# Fitting a nanobody to a nucleotidyltransferase domain

How do you grip a surface where greasy side chains sit among polar groups? Covering the hydrocarbon releases water, but burying a polar group without a partner costs energy. That is the problem at this helix-and-strand site on a nucleotidyltransferase domain-containing protein from Oscillospiraceae.

Target: MANMNQARLEELTGIISRTVTAEQVYLFGSYAYGTPNEDSDLDLYVVIPDGSIPPAEAVKRIRRALCPVQDMPMDVVACRASTFRQRQQGPSLERTIARKGVLLYGQPEPEQRMA

Starting nanobody: QVKLEESGGGLVQAGGSLRLSCAASERTVGRHPMAWFRQAPGAEREFVAVINLFFDETYYADSVKGRFTISRDNAKVTVYLQMNNLKREDTAVYFCAVRAQVFISKNPEDFVYWGQGTQVTVSS

Computed backbone of the complex, before any changes:
Amino acid sequence: MANMNQARLEELTGIISRTVTAEQVYLFGSYAYGTPNEDSDLDLYVVIPDGSIPPAEAVKRIRRALCPVQDMPMDVVACRASTFRQRQQGPSLERTIARKGVLLYGQPEPEQRMA
Amino acid sequence: QVKLEESGGGLVQAGGSLRLSCAASERTVGRHPMAWFRQAPGAEREFVAVINLFFDETYYADSVKGRFTISRDNAKVTVYLQMNNLKREDTAVYFCAVRAQVFISKNPEDFVYWGQGTQVTVSS
């Protein structure tokens, strides 16, 4: 497996952002905060607006769009923005992503801006 | 929220050196692009240097290439700017900034967290 680089991640992020309306896209898992190996998935988390298409449909469209350029195992997860924020209030994948994930697209969570 | 604090500025003679430091309040910023920008009186803020250890990338403005070195400590909490062979045109307030997205940028509008700045003055 080749090392992940900026050009590759930018390409994948561009495909995702052109395919669905996303508020944020994160890289998570071993490539973001672990020690990836040859069997590791590229783990991508897409936060979509509350009023947009269903998350399952977003994942389907994204996987279809990524298929022609996919050269490694990939895991794509999608979630609505309100659910993403709510799950951060306790132990969850979303909390780990908000704390340790790598933001590929969009702006960071605003939740502590004006405390 | 990330807080950035610059230090190391001061008055120096042309040809001299200074080392700027930028301390971040959160260790996780080490995976994000951290950059130095500078602003001289009456000018727009300009890019100086950027580092992102996630992609192992550094870039410099042409005006400082070969004289300035950006680096980061092992804890990824502090970014340094080693400035050698300083010239009068390097006089400016130097700002540390962090981009929320992982991809490197030279555009100050892409950076969301900023320090208050540290003054560097190069005398003839």

The structures are predictions, and every effect comes from comparing modelled interfaces, with nothing measured. Numbering runs sequentially along each chain rather than following an antibody scheme. All changes are in the binder, and each step is built on and compared with the current lead, initially the starting nanobody.

## Step 1: F55Y, F103R

F55 in CDR2 rests against target N5, Q6 and L9, while F103 in CDR3 covers target Q6, L9, E10, T13 and L104. With tyrosine and arginine in their places, computed binding drops sharply, and no reliable pose emerges. Putting a hydroxyl and a charge near target leucines may be costly, though their effects cannot be separated.

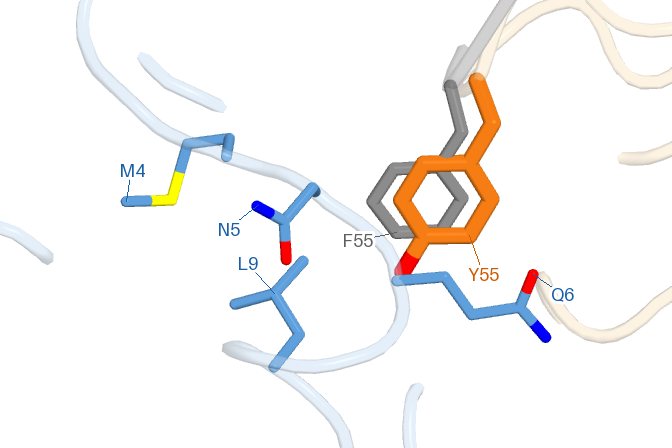
F55Y beside target N5, Q6 and L9, with the old side chain gray, the new one orange and target residues blue. The close-ups each come from a single predicted structure, whose polar contacts are dashed; a bond that most other predictions lack is treated as absent in the text.

## Step 2: F55W, Q101D, F103L, I104G

Alongside both phenylalanines, this changes two more CDR3 residues. Q101 lies against target L103 and Y105 and hydrogen-bonds to the G106 backbone; I104 bonds through its backbone to target Q6. The modelled interaction gets much weaker. Without a dependable pose, altered ring shapes, a charge near hydrocarbon and a floppier loop all remain suspects.

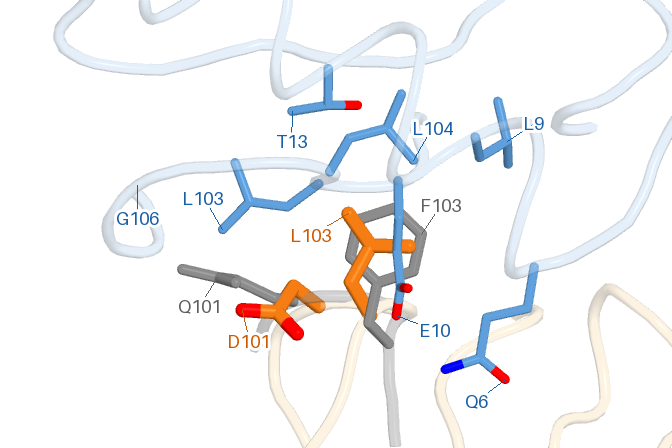
F103L and Q101D with target Q6, L9, L103, L104 and G106.

## Step 3: A100T, Y113D

In CDR3, A100 touches target P108, and Y113 has no persistent contact. This pair is expected to hurt. T100 keeps the proline contact and adds a hydrogen bond to target Q107, while D113 makes no steady contact, so the contacts do not explain the loss.

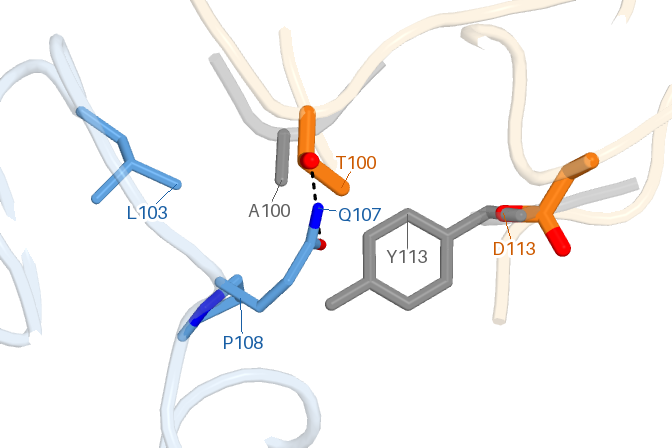
A100T and Y113D with target L103, Q107 and P108.

## Step 4: F55V, V102Y

Valine replaces the F55 ring at the target helix. Tyrosine replaces binder V102, which touches the target's own V102 and forms a backbone-to-backbone hydrogen bond with target L103. The variant is expected to be a far weaker binder, and its placement is uncertain. Valine may cover too little helix, or tyrosine may crowd the paired backbones.

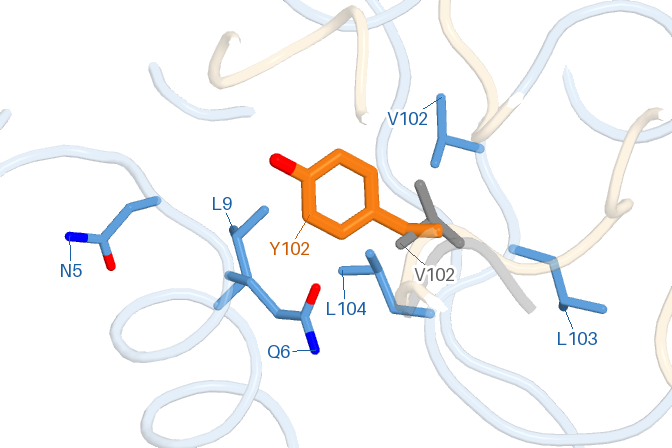
V102Y near target L9, V102, L103 and L104.

## Step 5: E57L, F103H

E57 in CDR2 leans on target Q6, and F103 spans the helix and target L104. Computed binding goes down steeply with leucine and histidine, leaving no trustworthy pose. Histidine is smaller and more polar than phenylalanine and may suit the leucines poorly, but E57L could also contribute.

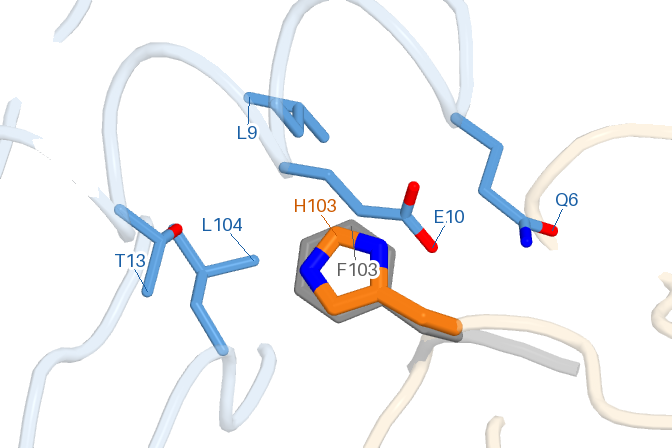
F103H with target Q6, L9, E10, T13 and L104.

## Step 6: F54Q, E57H

F54 in CDR2 sits on target strand residues L27 and V102, and E57 contacts target Q6. Changing both makes the modelled interaction much weaker, with no well-defined complex. One plausible cause is that glutamine is a poor cover for two hydrophobic side chains.

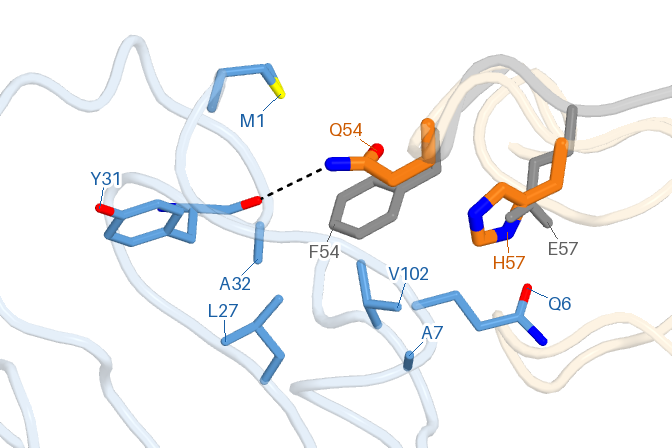
F54Q and E57H with target Q6, L27 and V102.

## Step 7: T28W, R31G

In CDR1, T28 grazes target R99, while R31 hydrogen-bonds to the backbone of target A32 and K100. These changes are expected to hurt badly. W28 still only brushes R99, and G31 holds no lasting contact. The lost bonds, added flexibility or tryptophan's bulk could each matter.

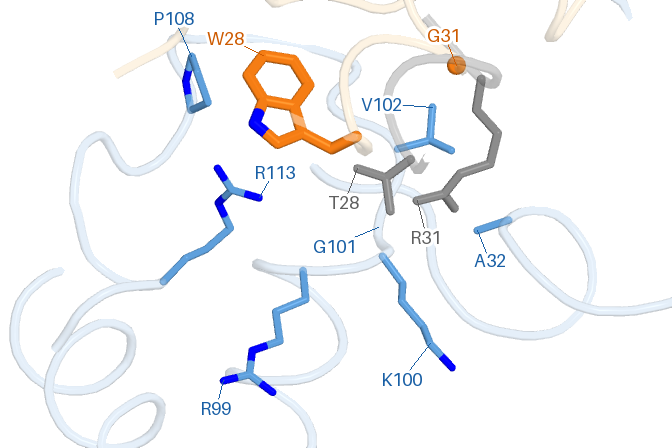
R31G and T28W near target A32, R99 and K100.

## Step 8: R31L, F111Y

R31, with its bonds to the target backbone, now becomes leucine, and CDR3's F111, which has no steady contact, becomes tyrosine. Computed binding stays about level, and the current lead is kept. Neither new residue engages the target consistently. The arginine's bonds therefore look dispensable, pointing toward glycine or tryptophan as the trouble in step 7.

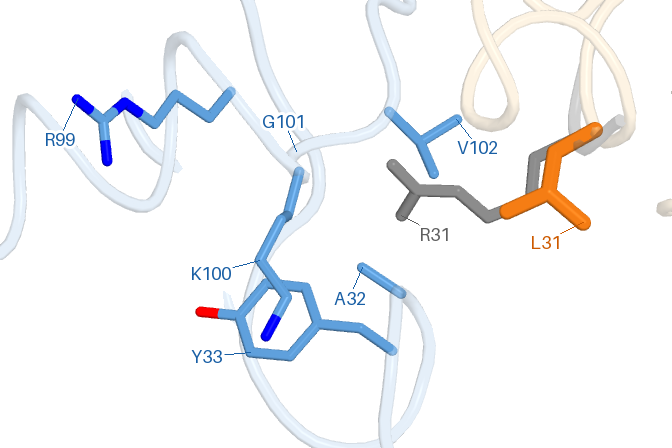
R31L near target A32, R99 and K100.

## Step 9: F103G, I104V

This removes the F103 ring from the helix and shortens I104, whose backbone bonds to target Q6. The result is expected to be a much weaker binder, and it has no credible pose. Losing so broad a contact seems a likelier cause than trimming one carbon from its neighbour.

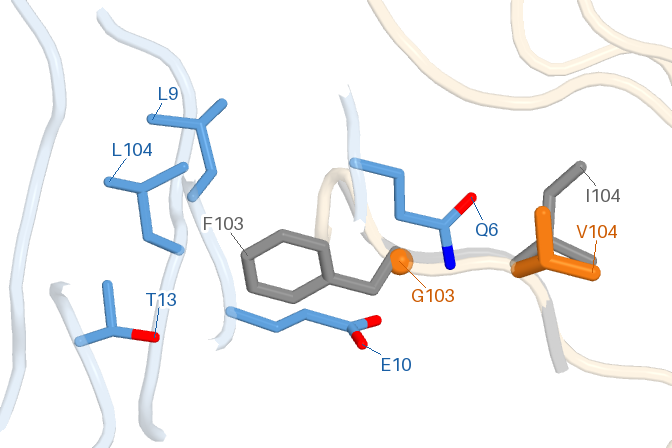
F103G and I104V with target Q6, L9, T13 and L104.

## Step 10: G30N, Q101I

G30 in CDR1 has no regular target contact; Q101 touches target L103 and Y105 and bonds to the G106 backbone. The modelled interaction gets stronger, and this becomes the current lead. I101 gives up the hydrogen bond but lies along target L103, L104 and Y105. A branched hydrophobe plausibly suits this strand, although N30, still without a steady contact, might help by shaping its loop.

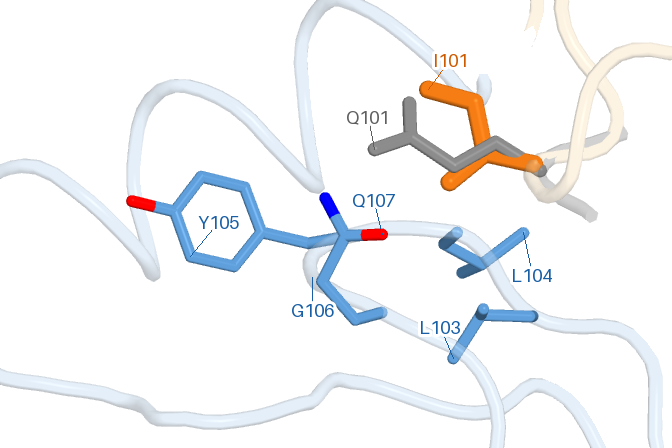
Q101I with target L103, L104, Y105 and G106.

## Step 11: F54K, F55Q, I101L, I104L

In the current lead, F54 touches target M1, L27 and V102, and F55 touches target N5, Q6 and L9. Both turn polar, while leucines replace I101 on the strand and I104 beside target Q6. Computed binding falls a long way, and the pose is unresolved. Losing both aromatic rings is probably more disruptive than the conservative leucine swaps.

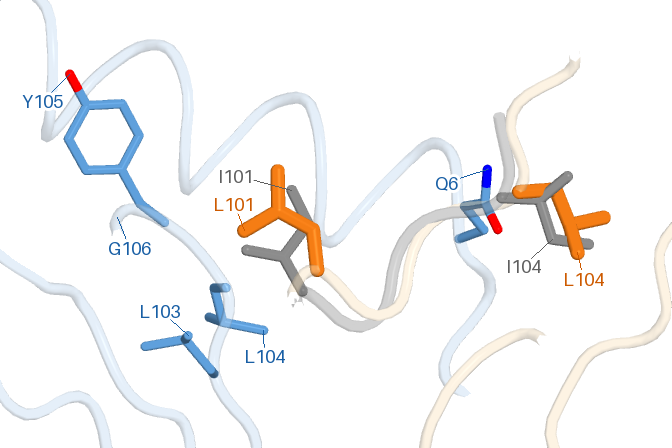
I101L and I104L near target Q6, L103 and Y105, with the variant laid onto the earlier design's pose.

## Step 12: F54L, I104H

Leucine replaces the ring over target M1, L27 and V102, and histidine replaces I104 at target Q6. The pair is expected to hurt severely. L54 retains only M1. H104 keeps the backbone bond and adds packing and another hydrogen bond to Q6; binder N52 also bonds to Q6, and binder V102 reaches target L104. These gains apparently cannot offset uncovering the hydrophobic patch.

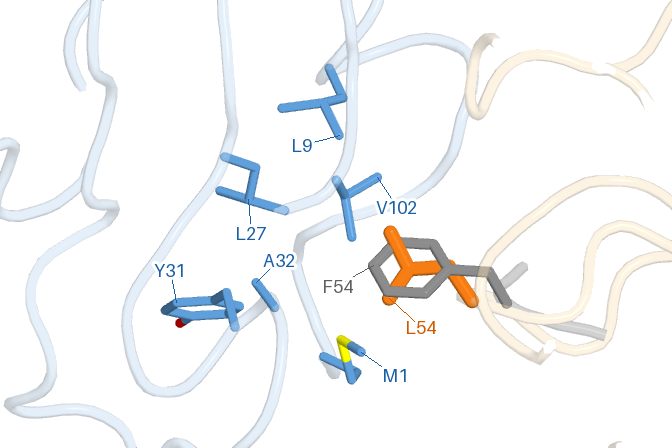
F54L with target M1, L27 and V102.

## Step 13: I104H, K106E, E109A, V112I

All of these lie in CDR3. I104 has its backbone bond to target Q6, K106 and E109 lack steady contacts, and V112 skims target Q107. Computed binding goes up, and the whole set joins the current lead.

H104 preserves the bond and I112 settles against target P108, while E106 and A109 make no stable contacts and binder R31 lets go of target K100. Better proline packing is a possible reason, but no change is isolated. Histidine evidently can be tolerated at 104, casting more suspicion on F54L in step 12.

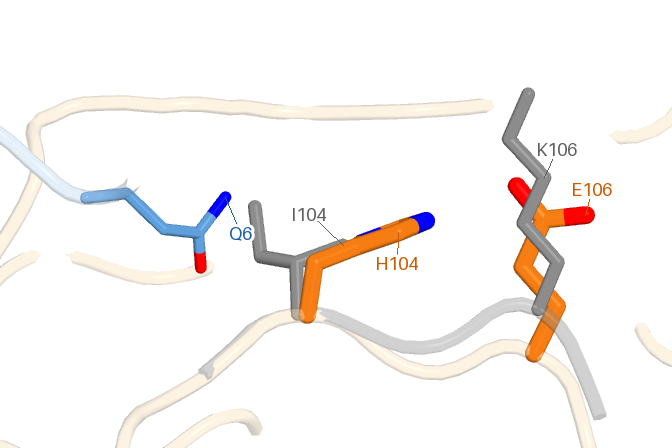
I104H and K106E with target Q6.

## Step 14: V29K, R31N

In CDR1, V29 has no sustained contact, and R31 still bonds to the backbone of target A32. The variant is expected to be a stronger binder and takes over as the current lead. K29 hydrogen-bonds to the target A98 backbone and lies against R99, N31 touches target V102, and binder E57 now bonds to target Q6. Lysine's reach may let it satisfy a carbonyl near the end of that helix, though the gain belongs to the pair.

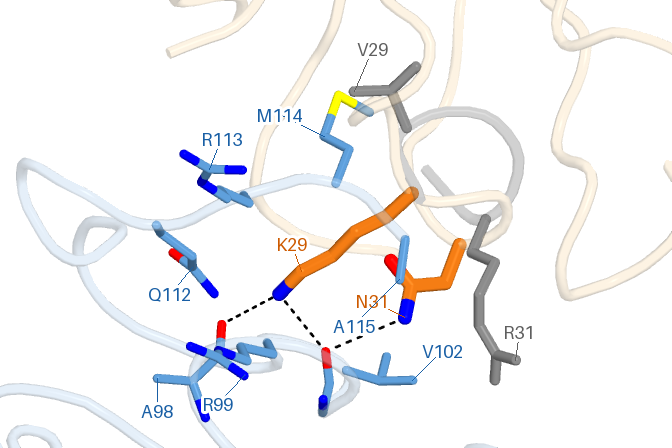
R31N and V29K with target A98, R99 and V102.

## Step 15: K29Y, V102D

Tyrosine replaces K29 at target A98 and R99, and aspartate replaces binder V102 at target V102 and L103. The modelled interaction gets far weaker, and no convincing pose remains. Burying a carboxylate beside the paired backbones is probably expensive, and lysine's bond may be missed too.

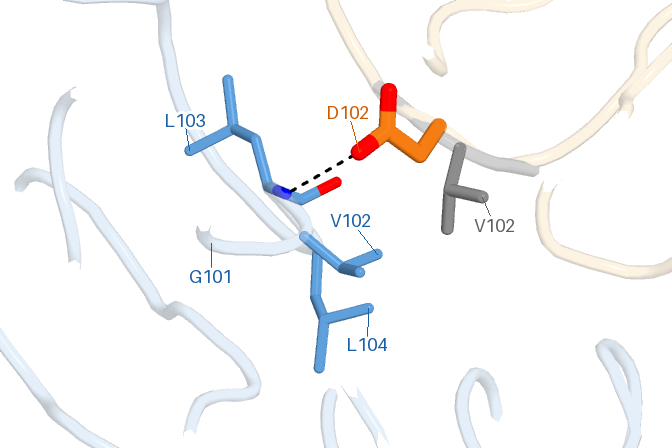
V102D with target V102, L103 and L104.

## Step 16: F103Y, Y113A

F103 gains a hydroxyl in its seat among target Q6, L9, E10, T13 and L104, while Y113, lightly touching target P108, shrinks to alanine. Computed binding goes down. Y103 keeps all the packing and adds hydrogen bonds to target T13 and the L9 backbone; A113 loses contact. The hydroxyl may not repay the cost of shedding water, or Y113, also replaced in step 3, may support the loop.

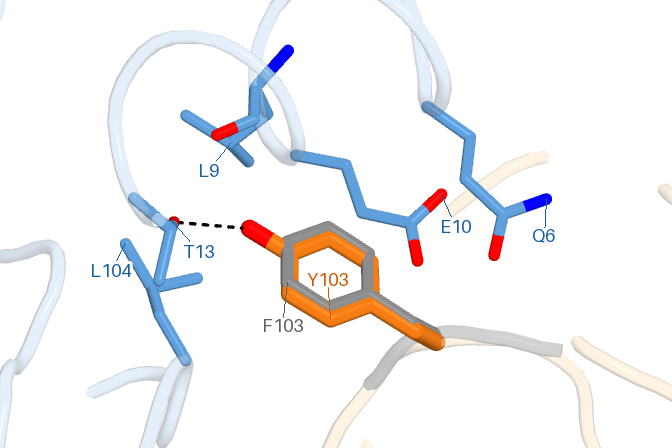
F103Y with target Q6, L9, E10, T13 and L104.

## Step 17: F54L, F111Y

F54 covers target L27 and V102, whereas F111 has no lasting contact. These changes are expected to hurt greatly. L54 only grazes target L27, Y31 and V102, and Y111 stays out of contact. Binder N52 and H104 gain bonds to target Q6 and F55 reaches target M4, but E57 loses its Q6 bond and I112 leaves target P108. Since F111Y appeared harmless in step 8, the missing ring at 54 is the likely cause.

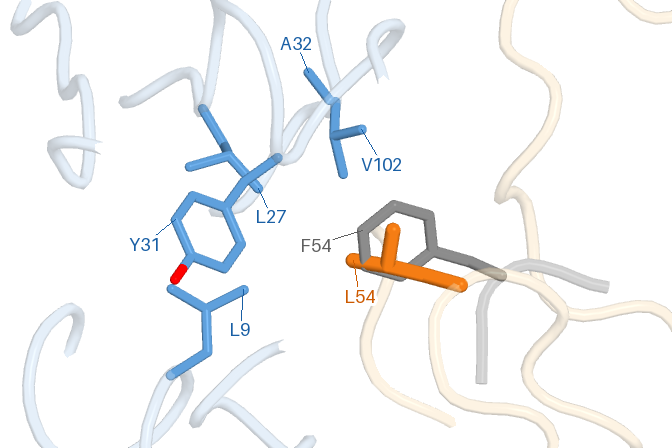
F54L with target L27, Y31 and V102.

## What this target wants

The best design comes from step 14 and carries V29K, G30N, R31N, Q101I, I104H, K106E, E109A and V112I. Its interface is confidently modelled, and it is predicted to bind far more strongly than the start.

Final nanobody: QVKLEESGGGLVQAGGSLRLSCAASERTKNNHPMAWFRQAPGAEREFVAVINLFFDETYYADSVKGRFTISRDNAKVTVYLQMNNLKREDTAVYFCAVRAIVFHSENPADFIYWGQGTQVTVSS

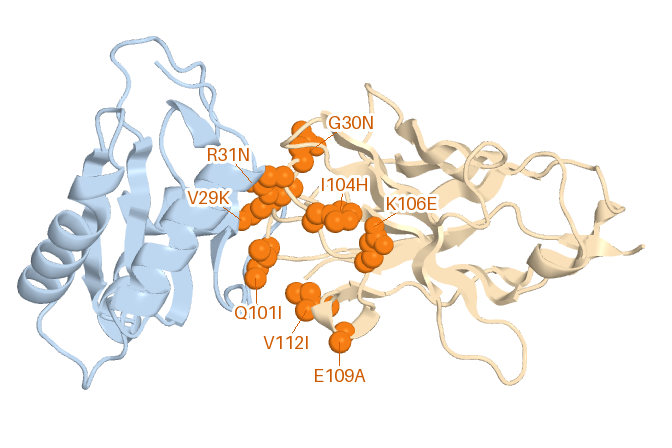
The final complex, with the target pale blue, the binder pale orange and side chains that differ from the start as orange spheres.

The predictions favor a hydrophobic centre: binder F54 over target L27 and V102, F55 against target N5, Q6 and L9, and F103 between the helix and target L104. They also favor isoleucine at binder 101 along the target strand, a compact valine at 102, and the backbone bonds from binder 102 to target L103 and from binder 104 to target Q6.

At the rim, the favored combination has binder K29 reaching the target A98 backbone, N31 against target V102, E57 bonding to target Q6, and A100 and I112 on target P108. Changes always came in groups, so these individual preferences are inferences.

The models argue against shrinking the three phenylalanines or making them polar, putting bulk or charge at binder 102, and replacing Y113. They also discourage trading hydrophobic coverage for hydrogen bonds, since several variants gain bonds while their computed binding falls.